Biochemist: The target is the molybdopterin synthase sulfur carrier subunit from Rhodopirellula: MNEPRSIEVLLFAGASEAADGADRVIVQSHENTTASDLMKQLADQYAALAPLAQRSRLAIDQKYVSPSHVIQPGAEVALIPPVSGG

The starting binder is a 122-residue nanobody: AVQLQASGGGFVQPGGSLRLSCAASGFTSDIYITGWFRQAPGKEREFVSAIIRSSGSTYYADSVKGRFTISRDNSKNTVYLQMNSLRAEDTATYYCAALVIYYEDEEVRIYWGQGTQVTVSS

Here is the predicted structure of the unmutated complex.
Amino acid sequence: MNEPRSIEVLLFAGASEAADGADRVIVQSHENTTASDLMKQLADQYAALAPLAQRSRLAIDQKYVSPSHVIQPGAEVALIPPVSGG
Amino acid sequence: AVQLQASGGGFVQPGGSLRLSCAASGFTSDIYITGWFRQAPGKEREFVSAIIRSSGSTYYADSVKGRFTISRDNSKNTVYLQMNSLRAEDTATYYCAALVIYYEDEEVRIYWGQGTQVTVSS
């Protein structure tokens, strides 16, 4: 049974704007959450972020990760907006 | 050494204006996003404004829309925040931050500058 766990997700640019100026959001999650699980939880819990999240990637401890990457306690998590034009 | 230097803070009366600068030096890759954040004593840090360096797209917190304007000068590697119609609630330490993507390493780094104090008081 996975214990409940809150995960902070740093926001930038359009995501911060959509979150009413917050530089981070608290996502209610659980132990052993993967990057793909967290993205779904973020979009479910913050509807204003869902459209942007579809075009964004998660960075964990300053690196892009696979969808199956398990998020460790204390990890720095950030939602990185799309690199369009590039 | 990578540095972000925030400057331009000061004392101003309500309704006044200030222009902040965030000068970047020592970066070996292009900065993707430069943002401004602020933190008043005893409060959480909050987003103020951001600009995507390549496209020039801008973003603002609702509390500053219409009063603050972010702009860039890519030739000087500098981003500006023009703050007009300042209010007491704008009093805070203002920080700039740069988000850099290193494609070869799949790294995403966030660099923070030292803050510059803005005080709005009569």
């Amino acid at each position: 049974m996975n214990e409940p766990r809150s995960i902070e997700v740093l926001l930038f640019a359009g995501a911060s704007e959509a979150a009413d100026g917050a530089d981070r959001v608290i996502v209610q999650s659980h132990e052993n959450t993967t990057a793909s699980d967290l993205m779904k939880q973020l979009a479910d819990q913050y509807a204003a972020l869902a459209p942007l999240a579809q075009r964004s990637r998660l960075a964990i401890d300053q690196k892009y990760v696979s969808p199956s990457h398990v998020i460790q306690p204390g990890a720095e998590v950030a939602l990185i907006p799309p690199v369009s034009g590039g | 050494a990578v540095q972000l230097q925030a400057s331009g803070g000061g004392f101003v009366q309500p309704g006044g204006s200030l222009r902040l600068s965030c000068a970047a030096s020592g970066f070996t890759s292009d900065i993707y996003i430069t943002g401004w954040f602020r933190q008043a004593p005893g409060k959480e840090r909050e987003f103020v404004s951001a600009i995507i360096r390549s496209s020039g797209s801008t973003y603002y917190a609702d509390s500053v829309k219409g009063r603050f304007t972010i702009s860039r000068d890519n030739s000087k590697n500098t981003v500006y925040l023009q703050m007009n119609s300042l209010r007491a609630e704008d009093t805070a330490t203002y920080y700039c931050a740069a988000l850099v993507i290193y494609y070869e390493d799949e790294e995403v780094r966030i660099y923070w500058g030292q803050g510059t104090q803005v005080t709005v008081s009569s």

Where does it sit?

Structural biologist: It covers a hydrophobic patch around target F12, A13 and I80. CDR1 meets target P81 through V83, near the C terminus, while CDR3 pairs with the backbone of target Q62 and Y64. CDR2 and the framework cover target A13 through D23. Numbering is sequential, with no antibody scheme, and residues belong to the binder unless I say target. Both the structures and the changes in binding are computed predictions rather than measurements.

Biochemist: The first step is E107D+V108T, in CDR3. E107 forms a salt bridge with target K63; V108 rests against target A59, Y64 and I80 and pairs backbones with target Q62. Is recognition compromised?

Structural biologist: Yes, severely in the prediction, and no reliable pose emerges. Threonine may be too polar for that patch, or aspartate too short for the bridge. The start remains the parent sequence, the best so far, on which each step builds.

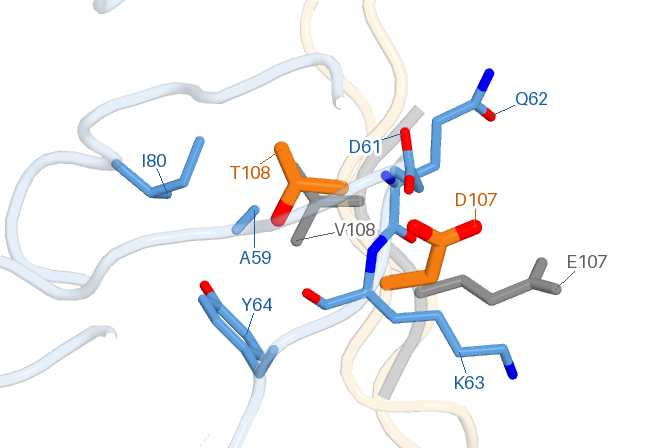
E107D+V108T laid onto the parent's pose, with old side chains gray, new ones orange, and target residues including A59, K63, Y64 and I80 blue. In every panel, a dashed line is a polar contact in that particular model; some don't hold up in repeat predictions, and the text doesn't count them.

Biochemist: Y103 grazes target V83, and the D105 backbone hydrogen-bonds to target K63. Is Y103H+D105G better, worse or equivalent?

Structural biologist: A worse predicted binder, with uncertain placement. Glycine might loosen CDR3, but either edit could be responsible.

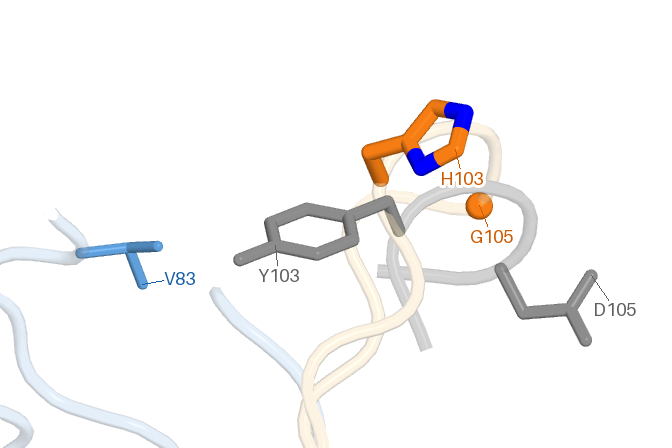
Y103H+D105G, shown with target V83.

Biochemist: I52 in CDR2 has no stable contact, and R109 in CDR3 only brushes target Q62. Does I52Y+R109P bring stronger binding?

Structural biologist: Yes, much stronger binding is predicted, and this becomes the parent sequence. Y52 lies against target A13, V83 and G85 and hydrogen-bonds to the target P82 backbone. P109 still just brushes target Q62. F47 gains target A13 and Y59 bonds to the target G85 backbone, though E107 loses its salt bridge. Tyrosine plausibly fills a gap while proline stiffens CDR3; this step cannot divide the credit.

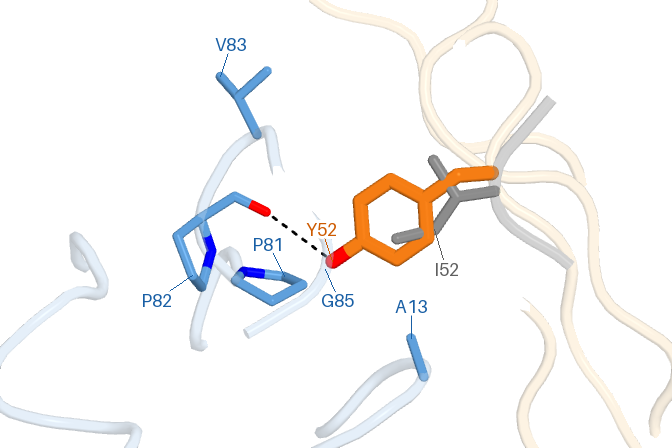
I52Y with target A13, P81, P82, V83 and G85.

Biochemist: I33 in CDR1 sits against target A13 and P81, and Y103 grazes target V83. Does binding survive I33V+Y103G intact?

Structural biologist: No, modelled binding weakens greatly. V33 scarcely reaches target A13, G103 has no stable contact, and Y59 loses its new bond, although Y32 and V108 add packing. The shorter side chain may leave a cavity, and glycine may make the loop too mobile.

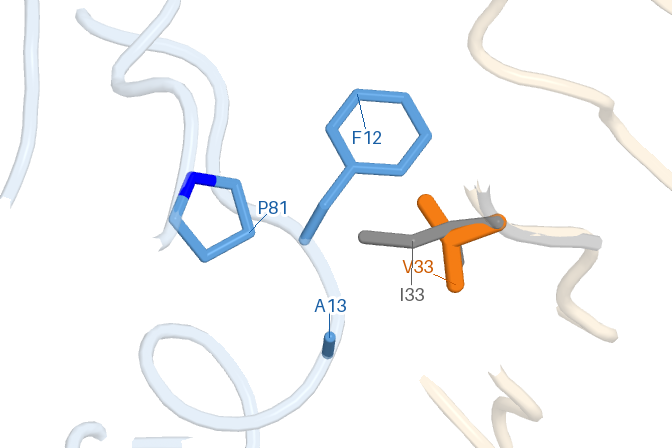
I33V with target F12, A13 and P81.

Biochemist: In CDR3, I101 lightly touches target Y64 and I80, and P109 brushes target Q62. Does I101V+P109L compromise recognition?

Structural biologist: Yes, predicted recognition suffers badly, with no dependable pose. Such light contacts explain little, so I suspect a change in loop shape.

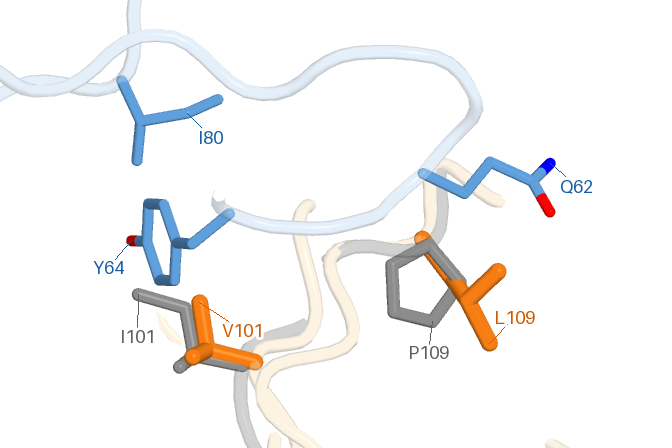
I101V+P109L with target Q62, Y64 and I80.

Biochemist: S57 in CDR2 skims target S84, and D105 now has no lasting contact. How does S57T+D105T compare: better, worse or equivalent?

Structural biologist: A better predicted binder, and the new parent sequence. Contacts at both positions are unchanged; F47 gains packing with target E17, while Y59 loses its bond to target G85. That doesn't clearly explain the gain.

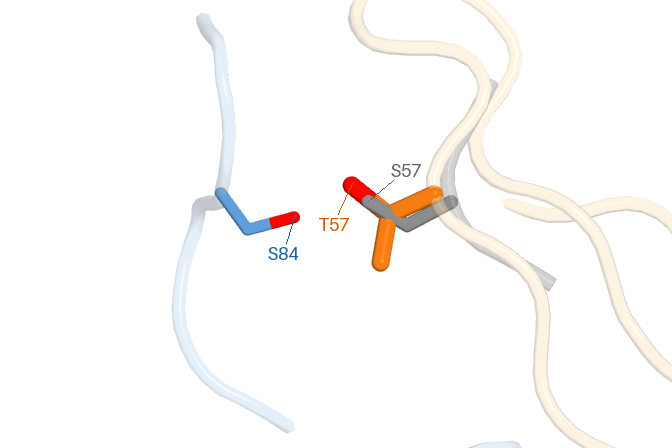
S57T with target S84.

Biochemist: Y32 in CDR1 hydrogen-bonds to the backbone of target P81, P82 and V83, and leans on that valine. T57 skims target S84. Does Y32W+T57H strengthen binding?

Structural biologist: No, computed binding weakens sharply. W32 spreads over target I80 through V83 and L99 gains target P81, but the hydrogen bonds vanish and H57 holds no contact. Extra packing may be a poor substitute for the tyrosine hydroxyl, though histidine could contribute.

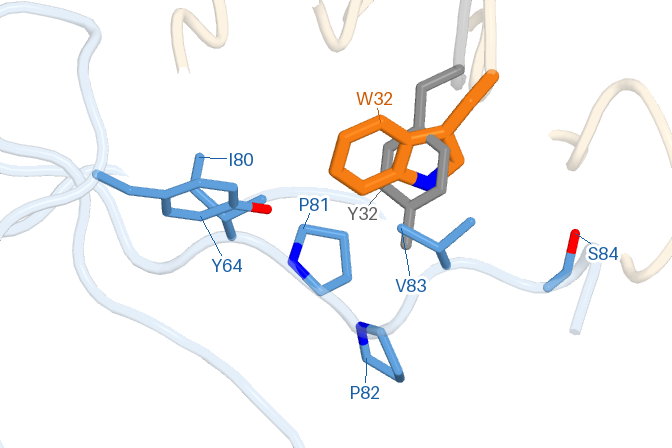
Y32W with target Y64 and I80 through S84.

Biochemist: Neither S54 in CDR2 nor Y103 now touches the target consistently. Does binding come through S54K+Y103F intact?

Structural biologist: No, it is predicted to weaken. K54 finds no steady partner and F103 merely grazes target V83, so the contacts offer no explanation.

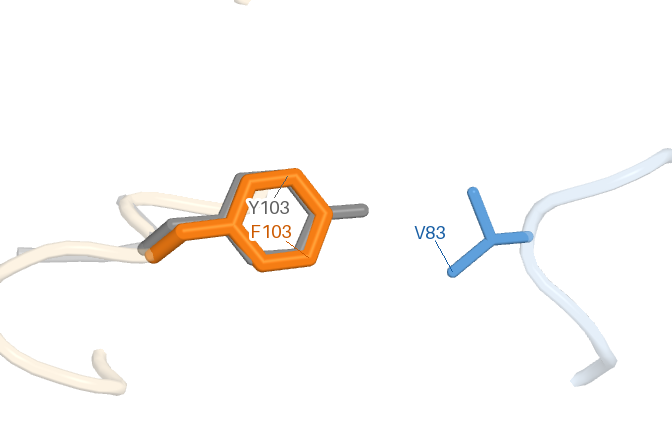
Y103F with target V83.

Biochemist: Does Y103F alone, at that same noncontacting position, compromise recognition?

Structural biologist: Yes, predicted recognition declines, so removing the hydroxyl is enough to hurt. F103 again grazes target V83, and framework K65 loses a contact with target E17. Perhaps the hydroxyl supports the loop or suits a solvent-exposed position.

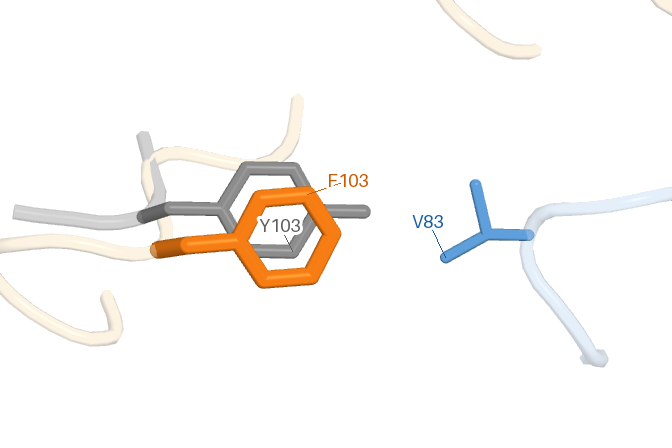
The single edit Y103F with target V83.

Biochemist: Y52 bonds to the target P82 backbone and now rests on target S84. E106 packs against target Y64 and pairs with its backbone. Evaluate Y52T+E106D: better, worse or equivalent?

Structural biologist: A far worse binder in the prediction. D106 keeps both interactions, whereas T52 loses its hold, and K65 leaves target E17. The likeliest reason is that threonine cannot span the gap tyrosine crosses.

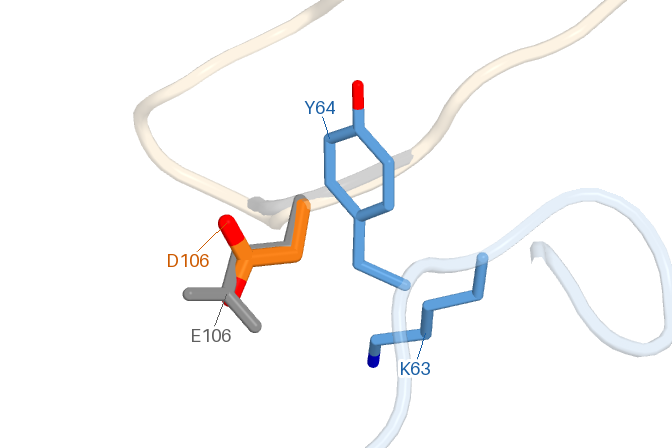
E106D with target K63 and Y64.

Biochemist: Y32 bonds to the backbone of target P81 through V83, and I33 contacts target A13 and P81. Does Y32N+I33T bind more strongly than the parent sequence?

Structural biologist: No, much weaker binding is expected. N32 keeps only the bond to target V83, and T33 hardly reaches target A13. F37 gains target F12, while K65 loses target E17. These smaller, polar residues probably leave the proline-containing stretch poorly covered.

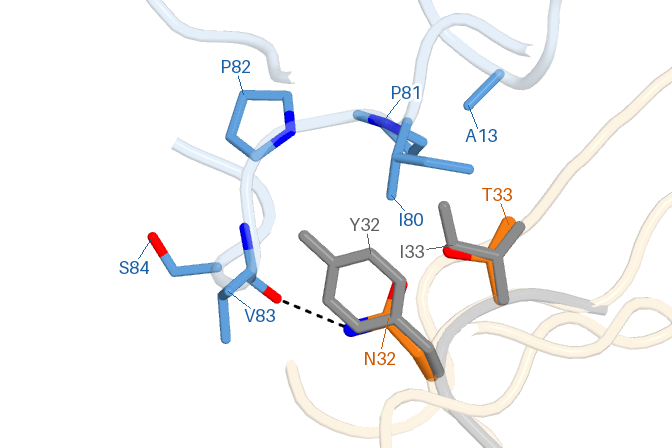
Y32N+I33T with target A13 and I80 through S84.

Biochemist: Y59 in CDR2 covers target A13, G14 and E17, and E106 lies along target Y64. Does binding survive Y59T+E106I?

Structural biologist: No, it falls steeply in the model. I106 preserves the packing and backbone bond, but T59 loses target G14. Target F12 trades I110 for I33 and F37, and K65 swaps packing for a salt bridge with target E17. A broad ring may cover the glycine in that helix better than threonine can, though neither edit is isolated.

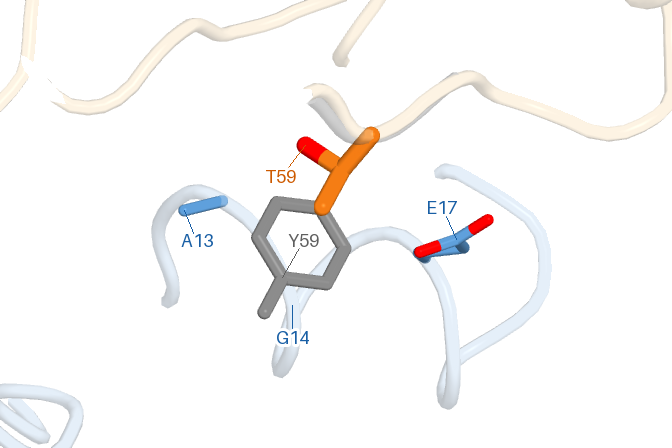
Y59T with target A13, G14 and E17.

Biochemist: P109 only brushes target Q62. Does P109Q compromise recognition?

Structural biologist: Yes, the predicted loss is large. Q109 makes the same light contact, and K65 leaves target E17. Proline's ring restricts the backbone, so it probably holds CDR3 in a useful shape. That also fits the poorer designs carrying arginine or leucine here.

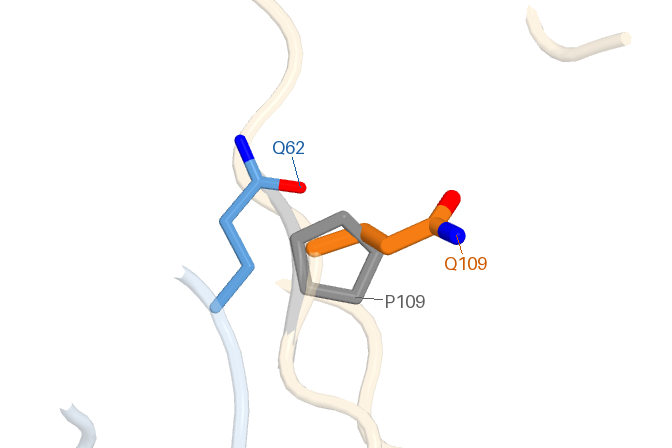
P109Q with target Q62.

Biochemist: L99 in CDR3 presses against target F12 and I80. Is L99V better, worse or equivalent?

Structural biologist: A far better predicted binder, which becomes the parent sequence. V99 keeps target F12 and gives up target I80, which Y32 now reaches. F37 also gains target F12, so the compact valine may let its neighbors settle closer. K65 loses target E17 here too, making that loss a poor explanation for earlier setbacks.

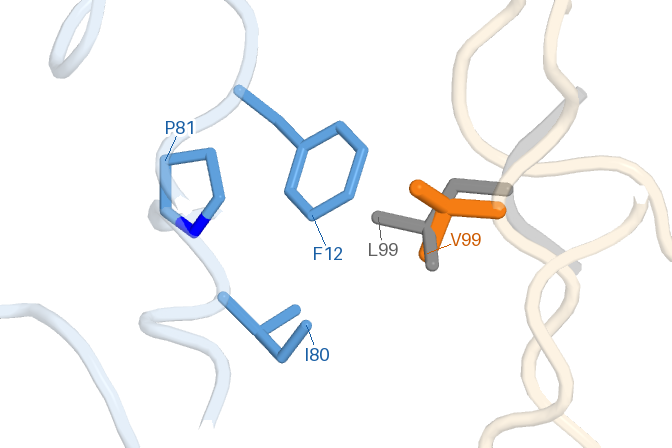
L99V with target F12, I80 and P81.

Biochemist: A50 in CDR2 touches target A13. V108 sits on target A59, Y64 and I80 and pairs with the target Q62 backbone. Does A50W+V108S give stronger binding?

Structural biologist: No, modelled binding is far weaker, without a trustworthy pose. Tryptophan may crowd a tight spot, and serine, like threonine earlier, would put a hydroxyl against a hydrophobic surface.

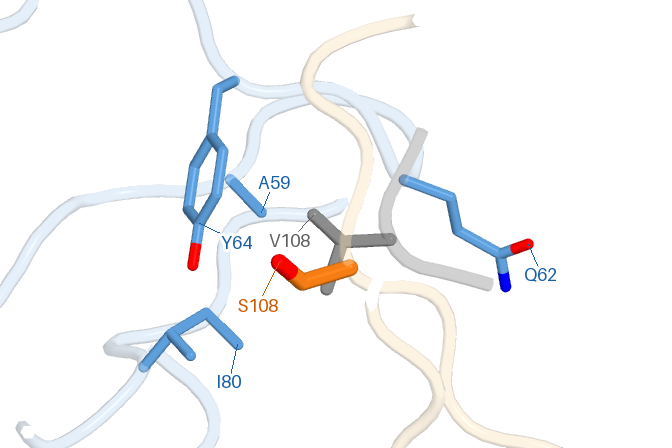
V108S laid onto the parent's pose, with target A59, Q62, Y64 and I80.

Biochemist: I110 in CDR3 rests against target F12. Does binding withstand I110P?

Structural biologist: No, it is predicted to weaken greatly, and the placement becomes uncertain. Proline removes a backbone NH and restricts the chain, which could distort the loop as well as sacrifice packing.

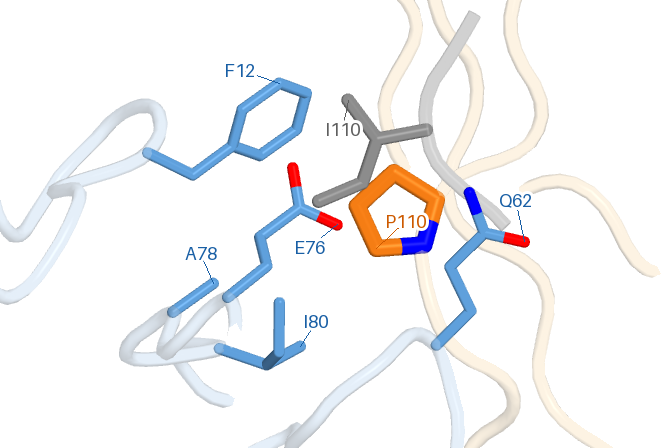
I110P with target F12, Q62, E76, A78 and I80.

Biochemist: I33 meets target A13 and P81, and I110 meets target F12. Does I33V+I110V impair recognition?

Structural biologist: Yes, heavily, by the prediction. V110 retains target F12, but V33 again loses target P81 and scarcely reaches target A13. That points toward position 33, although it has only been changed alongside other edits.

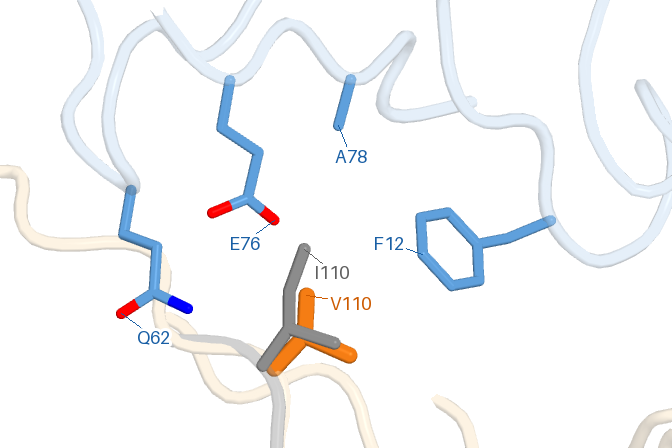
I110V with target F12, Q62, E76 and A78.

Biochemist: Y52 now contacts target A13 and V83 and bonds to the target P82 backbone; I101 leans on target Y64. Is Y52N+I101F better, worse or equivalent?

Structural biologist: A far worse predicted binder, with no reliable pose. Asparagine may lack tyrosine's reach, as isoleucine and threonine seem to, and phenylalanine may crowd target Y64.

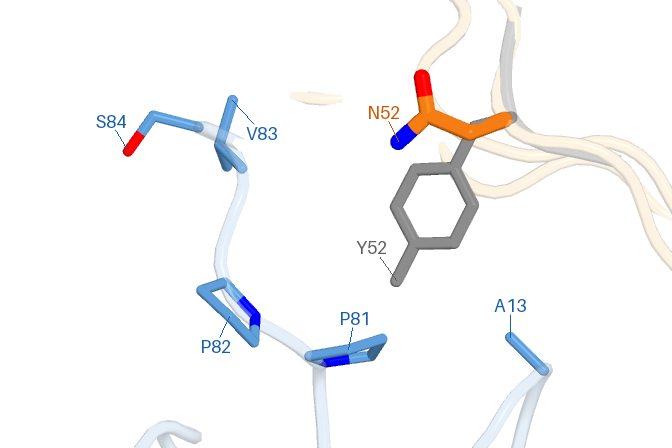
Y52N with target A13 and P81 through S84.

Biochemist: Which design is best overall?

Structural biologist: The one carrying I52Y+S57T+L99V+D105T+R109P, predicted to bind far better than the start, with a confidently modelled interface: AVQLQASGGGFVQPGGSLRLSCAASGFTSDIYITGWFRQAPGKEREFVSAIYRSSGTTYYADSVKGRFTISRDNSKNTVYLQMNSLRAEDTATYYCAAVVIYYETEEVPIYWGQGTQVTVSS

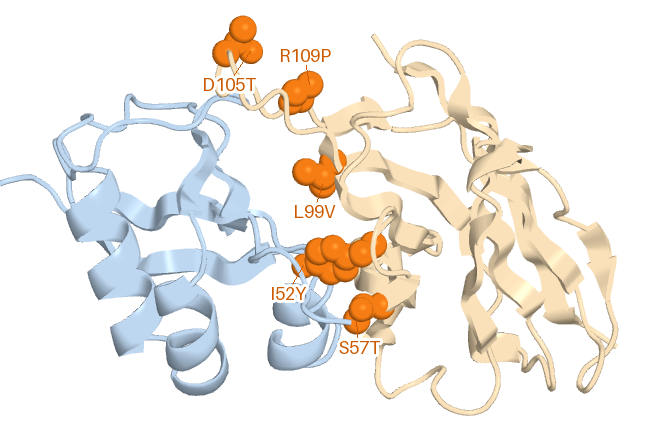
The final complex, with the target pale blue, the binder pale orange, and side chains differing from the start as orange spheres.

Biochemist: What does this target want from a binder?

Structural biologist: The predictions favor tyrosines at 32 and 52, which both pack against the target's C-terminal stretch and hydrogen-bond to its backbone; T57 ends up bonded to target S84 nearby. Around target A13 they favor I33, a small A50 and an aromatic Y59. The framework participates too: F37 covers target F12, F47 lies against target S16 and E17, and R45 forms a salt bridge with target D23.

In CDR3 they favor carefully sized aliphatic residues: V99 and I110 against target F12, and I101 and V108 against target Y64. The backbones of 106 and 108 pair with the target, and P109 probably sets the loop's shape. Single edits support V99, Y103, P109 and I110; the other preferences rest on paired edits or contacts alone.

The predictions argue against shortening 32, 33, 52 or 59, tryptophan at 32 or 50, polar residues at 108, proline at 110, and replacing Y103 or P109 just because they make so little contact.